# Designing a minibinder against a Caenorhabditis NR LBD domain-containing protein

An aspartate, its charged side chain close to a patch of greasy ones, marked the largely helical site on this target, an NR LBD domain-containing protein from Caenorhabditis. All structures and binding outcomes described here were computed rather than measured.

Target sequence: MDSFLDNLSSYKEVSGTQRDLPEWLTIDLVSSIEFAKRLPDITKFKDSDKEELIRSSCFTIAIAIQAIESYFEKHRTVVMPDGTDVIQAMKKAGTFINSDYTQMFVTILDPLHREQFTIDELVLTLQLLFYTIAPPDNLSVEGKVQLEKSVKASMQCLMVLLITQDKSNFSARYGALTALNETFITVTHIHKLKMKEAEPFRQKLRDLLIEQCVFDYRPTH

Starting binder, 63 residues: MSEETRYLIEYDGREYVVVISDTGRATVEGADDLVAQALPSGRIFVFDTDTFEASLVESIREL

Predicted starting complex, target first:
Amino acid sequence: MDSFLDNLSSYKEVSGTQRDLPEWLTIDLVSSIEFAKRLPDITKFKDSDKEELIRSSCFTIAIAIQAIESYFEKHRTVVMPDGTDVIQAMKKAGTFINSDYTQMFVTILDPLHREQFTIDELVLTLQLLFYTIAPPDNLSVEGKVQLEKSVKASMQCLMVLLITQDKSNFSARYGALTALNETFITVTHIHKLKMKEAEPFRQKLRDLLIEQCVFDYRPTH
Amino acid sequence: MSEETRYLIEYDGREYVVVISDTGRATVEGADDLVAQALPSGRIFVFDTDTFEASLVESIREL
């Protein structure tokens, strides 16, 4: 089990020094990109369309991976693989101390614990999420056509899985998974707004990947 | 030397080899019109890009 995609739970734990939150954010964004590279249809997009799909979804998929890994490790809040409790780390650093904001690191796990989604359901759900975040108008004409195909294939794979598991309840299960994706999108939007408000924290995150995926920087001509 | 994992599967009455790379990407050997995806549980989806039908298959055996 050496592939990240075979295991959405982190296996990057290293005994010794804990990473700080900016390091974990970079790692999670890299993990999101590796997830995208393994999608079955991703190679059918030309490079510029692929880059747009990845940049648009990267932070949302990273947030989802954090939540899913914490859920599988049976945590009540988002905890990084080295044991870093994100809320406690933010309190110690004196950043993002608003209680409504920090509570989102707890409540993002609620649908996961309530529904007990399996890893297969979550992988296919994240695949669908990846293809549904980017605005189609940001893609080439060819990219829009391929995106439609990739969305349809992803929906069919998820539906086939759910029907195979329980013919009598697959529609409700599908609805719960799509609601989970909407939660990931909403939480990500709030995180982006908070990160833009905290300029000293942004200065710690001076990384091209973070600028593009979190702060939505797009290079000009 | 590749560190691929290879599985024999049955799809639409025919046998195929699914190759899973060391990065986890799955392909169907010798079939350009089929796409594969390996799930963490070991289940494999195969679908025909012409018909858009997806099948959840289990490997017959590892090769």

In the starting model, binder Ser41 and Arg43 engaged that aspartate, target Asp120. Binder strands covered target Pro40, Leu124 and the helix bearing Ala153, Cys157 and Val160. Each variant was compared with the parent sequence, the best design up to that point.

## Variant 1: L39I + L56E

L39I + L56E loosened the binder's predicted grip. Binder Leu39 had rested on target Asp120 and Leu124, and Leu56 on target Thr164, but the variant could not be placed reliably. Isoleucine's branching near the backbone or glutamate's charge may have spoiled a fit.

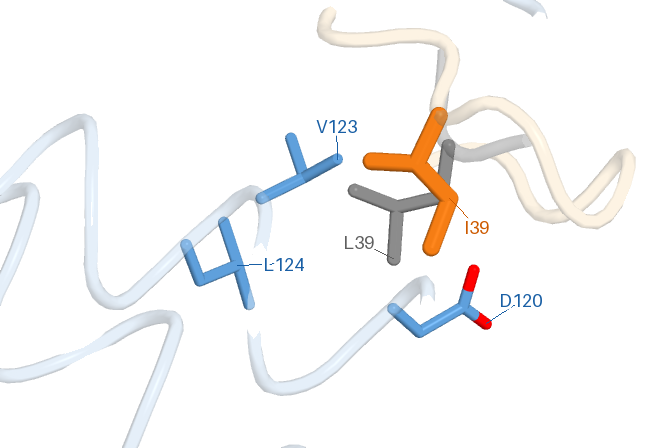
L39I on the parent's pose near target Asp120, Val123 and Leu124, with the old side chain gray, the new one orange and target residues blue. Dashes in these pictures mark polar contacts in a single prediction; some don't hold up in repeat predictions, and the text doesn't count them.

## Variant 2: E4R + R25A

With E4R + R25A, the binder was predicted to bind about equally well. Binder position 4 made no lasting contact before or after. Arg25 had hydrogen-bonded to target Thr43, whereas alanine only grazed target Arg38, so that bond appeared dispensable.

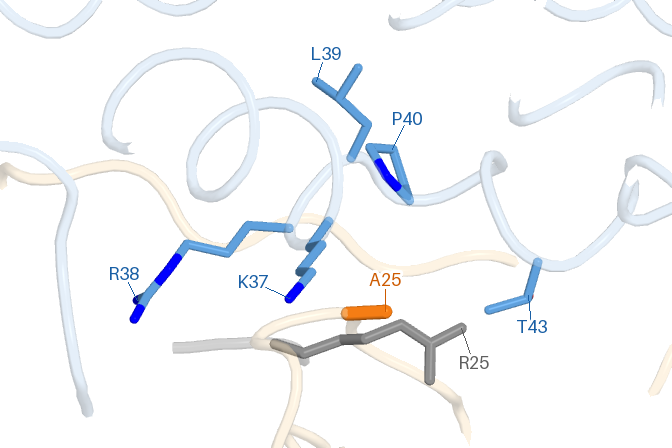
R25A near target Arg38 and Thr43.

## Variant 3: G24K + L39Q

Given G24K + L39Q, the variant was expected to fall far short of the parent, and its position on the target was uncertain. Binder Gly24 had lain just within reach of target Arg38, where lysine would add bulk and like charge. Glutamine would put a polar amide against target Leu124. Either could have been responsible, although both variants lacking Leu39 had fared poorly.

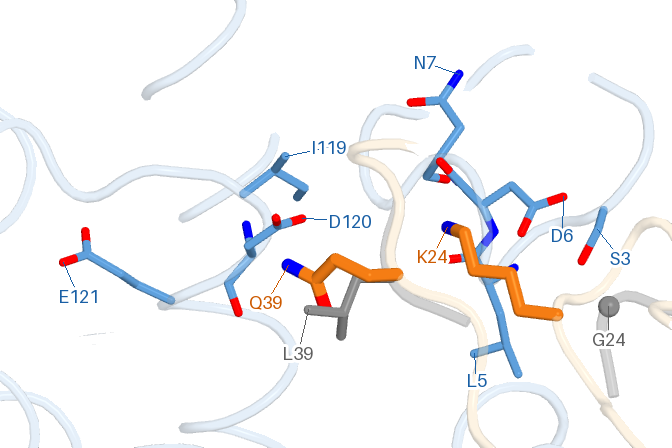
G24K + L39Q on the parent's pose, with target residues including Ile119, Asp120 and Glu121.

## Variant 4: A36G

A36G weakened predicted binding and left no dependable pose. Binder Ala36 had only brushed target Pro40, so contacts offered little explanation. Flexible glycine may have unsettled the strand carrying binder Gln37 and Leu39.

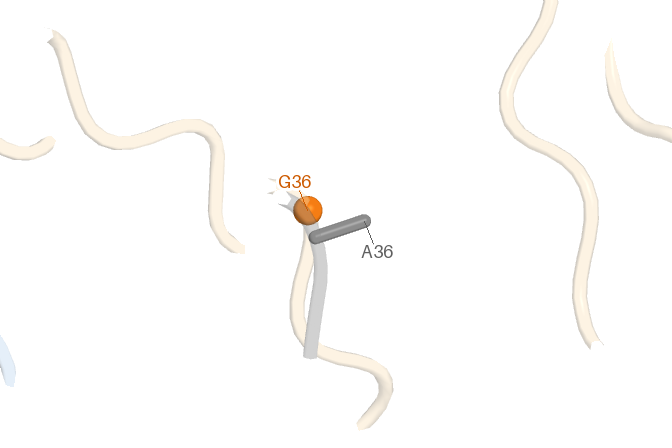
A36G, with no target residue close enough to be drawn.

## Variant 5: Q37M + P40A

With Q37M + P40A, the binder was predicted to bind far worse, with no clear placement. Binder Gln37 had lain against target Pro40 and hydrogen-bonded to target Gln127, a bond methionine was poorly equipped to keep. Binder Pro40 had fitted against target Ile119 and Val123, and alanine offered less surface and less rigidity. The two effects could not be separated.

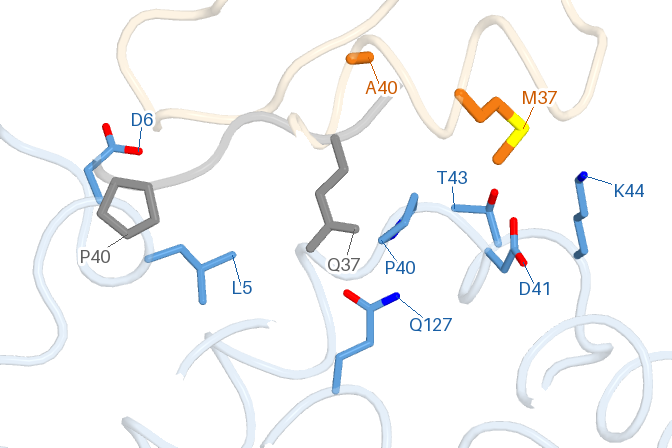
Q37M + P40A on the parent's pose, with target residues including Pro40 and Gln127.

## Variant 6: S41G

Given S41G, the variant was expected to trail the parent by a wide margin, and no trustworthy pose emerged. Binder Ser41 had hydrogen-bonded to target Asp120 through both backbone and side chain. Glycine removed the hydroxyl and freed the loop, probably undoing a close fit around the carboxylate.

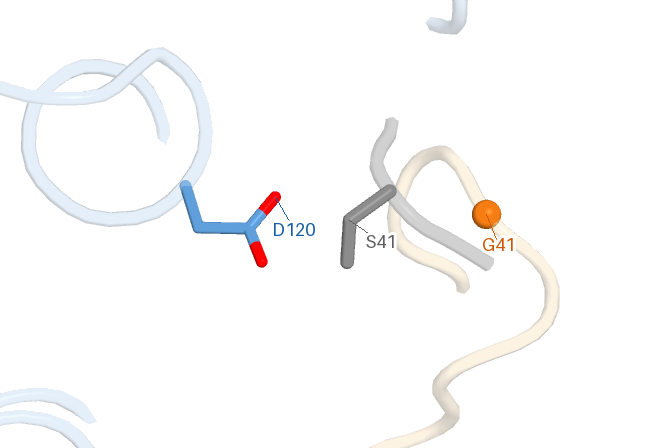
S41G on the parent's pose beside target Asp120.

## Variant 7: T51G

T51G tightened the predicted grip and was carried forward. Binder Thr51 had made no lasting contact, while glycine lightly touched target Lys149, Lys152 and Ala153. Binder Glu53 gained a backbone hydrogen bond to target Gln156, and Arg25 bonded to the backbone of target Lys37, although Phe45 left target Leu124. Glycine perhaps let this loop settle closer to the helix.

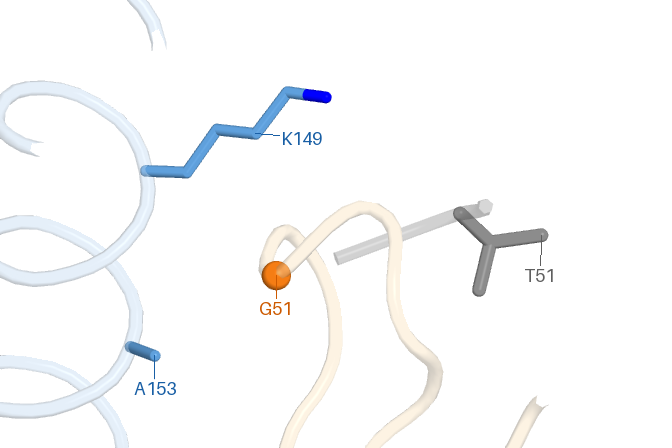
T51G near target Lys149 and Ala153, with the old binder laid onto the new pose.

## Variant 8: T23S + F47R

With T23S + F47R, the binder was predicted to bind far better, and both mutations entered the parent sequence. Binder Ser23 kept threonine's backbone hydrogen bond to target Arg38. Phe47 had covered target Pro40 and Ala153; arginine retained the Ala153 contact and formed a salt bridge with target Asp41, despite the like charge of nearby target Lys44.

The gain came even though binder Phe52 left target Lys149 and Glu53 lost its bond to target Gln156. The salt bridge was a plausible cause, but neither mutation was tested alone.

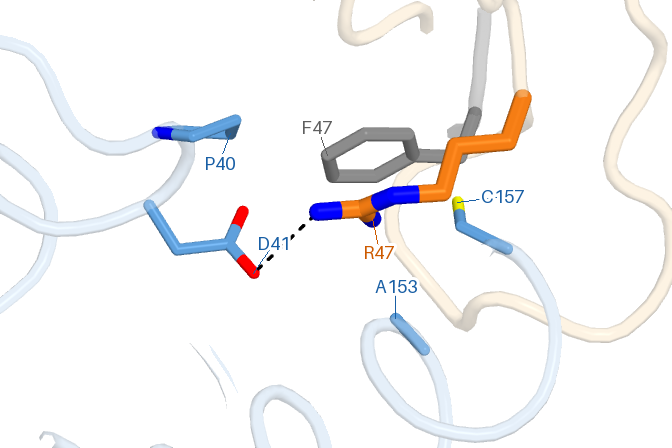
F47R near target Pro40, Asp41, Ala153 and Cys157.

## Variant 9: F52E

Given F52E, the variant was expected to roughly equal the parent, which was retained. Binder Phe52 had by then only skimmed target Gln156, and Glu52 made a backbone hydrogen bond to it. The ring apparently contributed little.

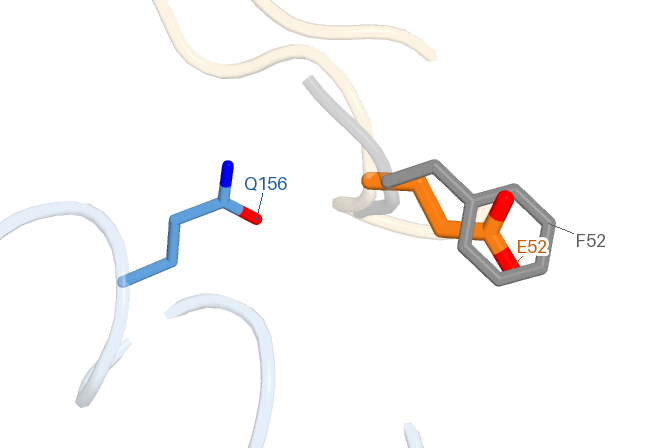
F52E beside target Gln156.

## Variant 10: A54L

A54L loosened the predicted grip. Binder Ala54 had lightly touched target Gln156, Cys157 and Val160, and leucine pressed against all three. The added contact did not explain the loss, though the larger side chain may have strained the loop's fit.

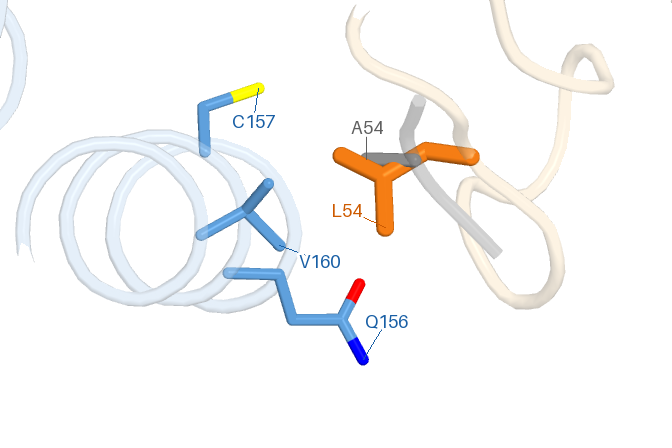
A54L against target Gln156, Cys157 and Val160.

## Variant 11: F45L + R47Y

With F45L + R47Y, the binder was predicted to bind about as well, and the parent stood. Binder Phe45 had covered target Cys157, Val160 and Leu161, whereas leucine met Leu124 and Cys157. Tyr47 replaced the salt bridge to target Asp41 with a hydrogen bond and lay against target Asp41, Ala153 and Cys157. A long side chain donating a hydrogen bond to Asp41 thus seemed adequate without a charge, at least alongside Leu45.

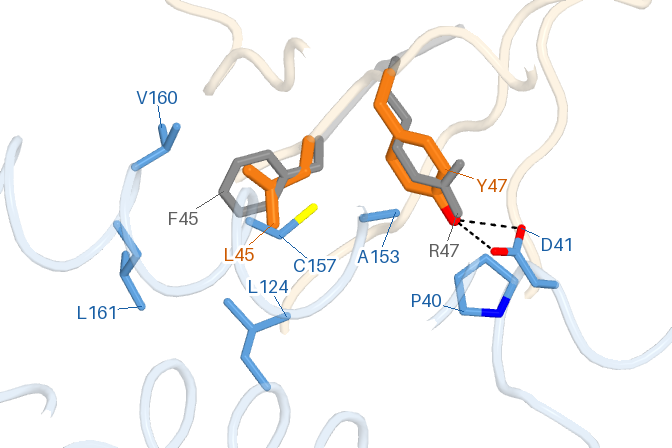
F45L + R47Y among target residues including Asp41, Leu124, Ala153 and Cys157.

## Variant 12: R25I + E53P

Given R25I + E53P, the variant was expected to surpass the parent, and it became the new parent sequence. Binder Arg25 had hydrogen-bonded to the backbone of target Lys37 and Leu39; isoleucine instead leaned on target Arg38. Binder Glu53 had grazed target Gln156, and proline made no lasting contact, while Ala54 settled against target Cys157.

Isoleucine may have suited the hydrocarbon stem of Arg38, or proline may have stiffened the loop. Removing the positive charge at 25 seemed insufficient in itself, since alanine there had brought no gain in variant 2.

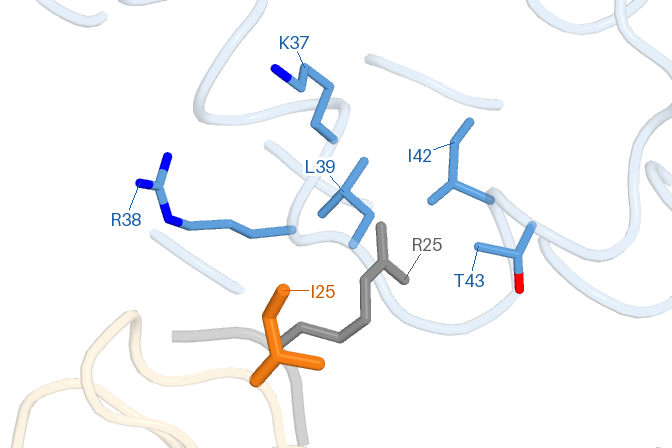
R25I near target Lys37, Arg38 and Leu39.

## Variant 13: F52E + S55A

F52E + S55A left the predicted grip much as it was and was not adopted. Binder Phe52 had rested on target Gln156; glutamate hydrogen-bonded to it and formed a salt bridge with target Lys152. Position 55 stayed clear of the target. Competition from water may have offset the new polar bonds.

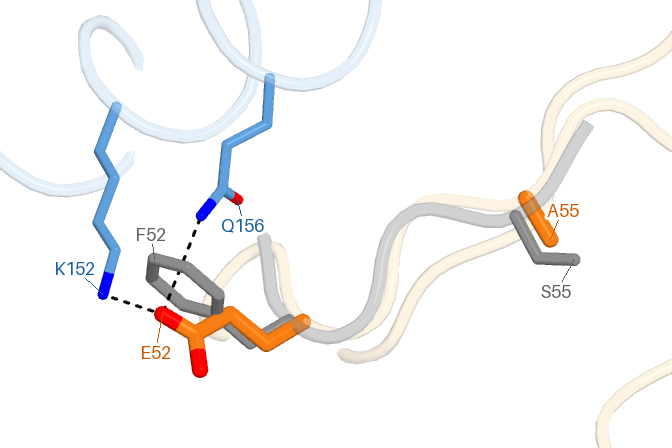
F52E + S55A, with target Lys152 and Gln156.

## Variant 14: F52Y

With F52Y, the binder was predicted to bind about equally well, so phenylalanine stayed. Tyrosine touched target Gln156 more lightly than Phe52 had, again suggesting that little depended on this side chain.

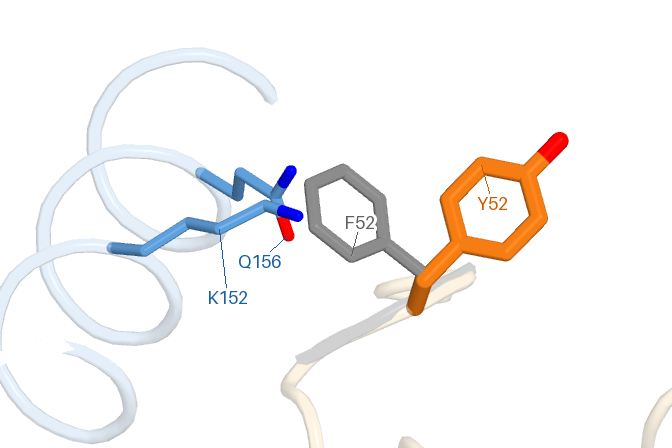
F52Y near target Lys152 and Gln156.

## Variant 15: F52E + L56V

Given F52E + L56V, the variant was expected to fall short of the parent. Binder Glu52 again paired with target Lys152. Leu56 had reached target Thr164, but the shorter valine only brushed target Val160, and binder Ala54 lost its contact with target Gln156. Because F52E had been tolerated twice, L56V was the likelier cause.

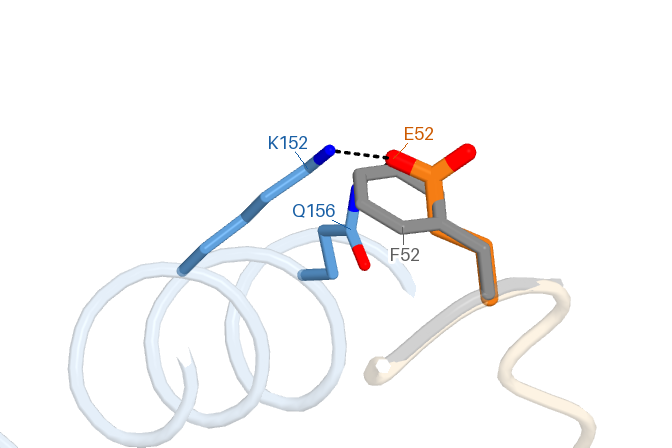
F52E near target Lys152 and Gln156.

## The resulting design

The best design was variant 12, carrying T23S + R25I + F47R + T51G + E53P. It was predicted to bind far better than the start, with a confidently modelled interface that also included a salt bridge from binder Asp50 to target Lys149.

Final sequence: MSEETRYLIEYDGREYVVVISDSGIATVEGADDLVAQALPSGRIFVRDTDGFPASLVESIREL

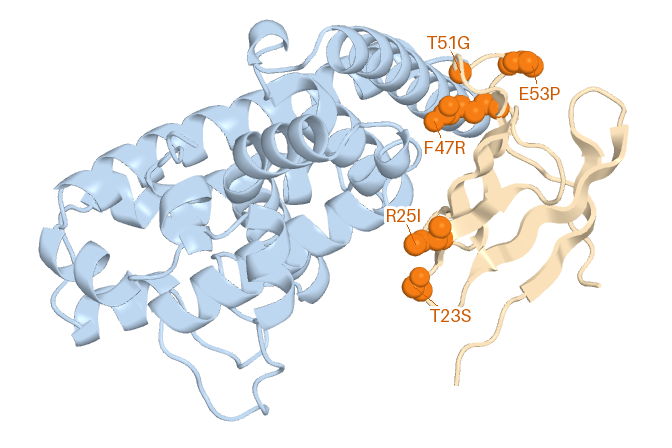
The final complex, with the target pale blue, the binder pale orange and side chains that differ from the start as orange spheres.

## What the target wants from a binder

The predictions favored keeping binder Ser41 bonded to target Asp120, the clearest single requirement. Beside it, they favored Leu39 on target Leu124, Pro40 on target Ile119 and Val123, and Gln37 bonded to target Gln127, although these three were changed only in paired mutations.

Elsewhere, they favored a hydrophobic side chain at binder position 45 over target Cys157, a long hydrogen-bond donor at 47 reaching target Asp41, and leucine at 56 reaching target Thr164. Glycine suited 51 and alanine suited 54. Ser23 and Ile25 by target Arg38, and Pro53 in the loop, belonged to favored pairs, while position 52 accepted either a ring or an acid.

The changes to avoid, by these predictions, were glycine at 36 or 41, leucine's bulk at 54, and probably replacement of the leucines at 39 and 56.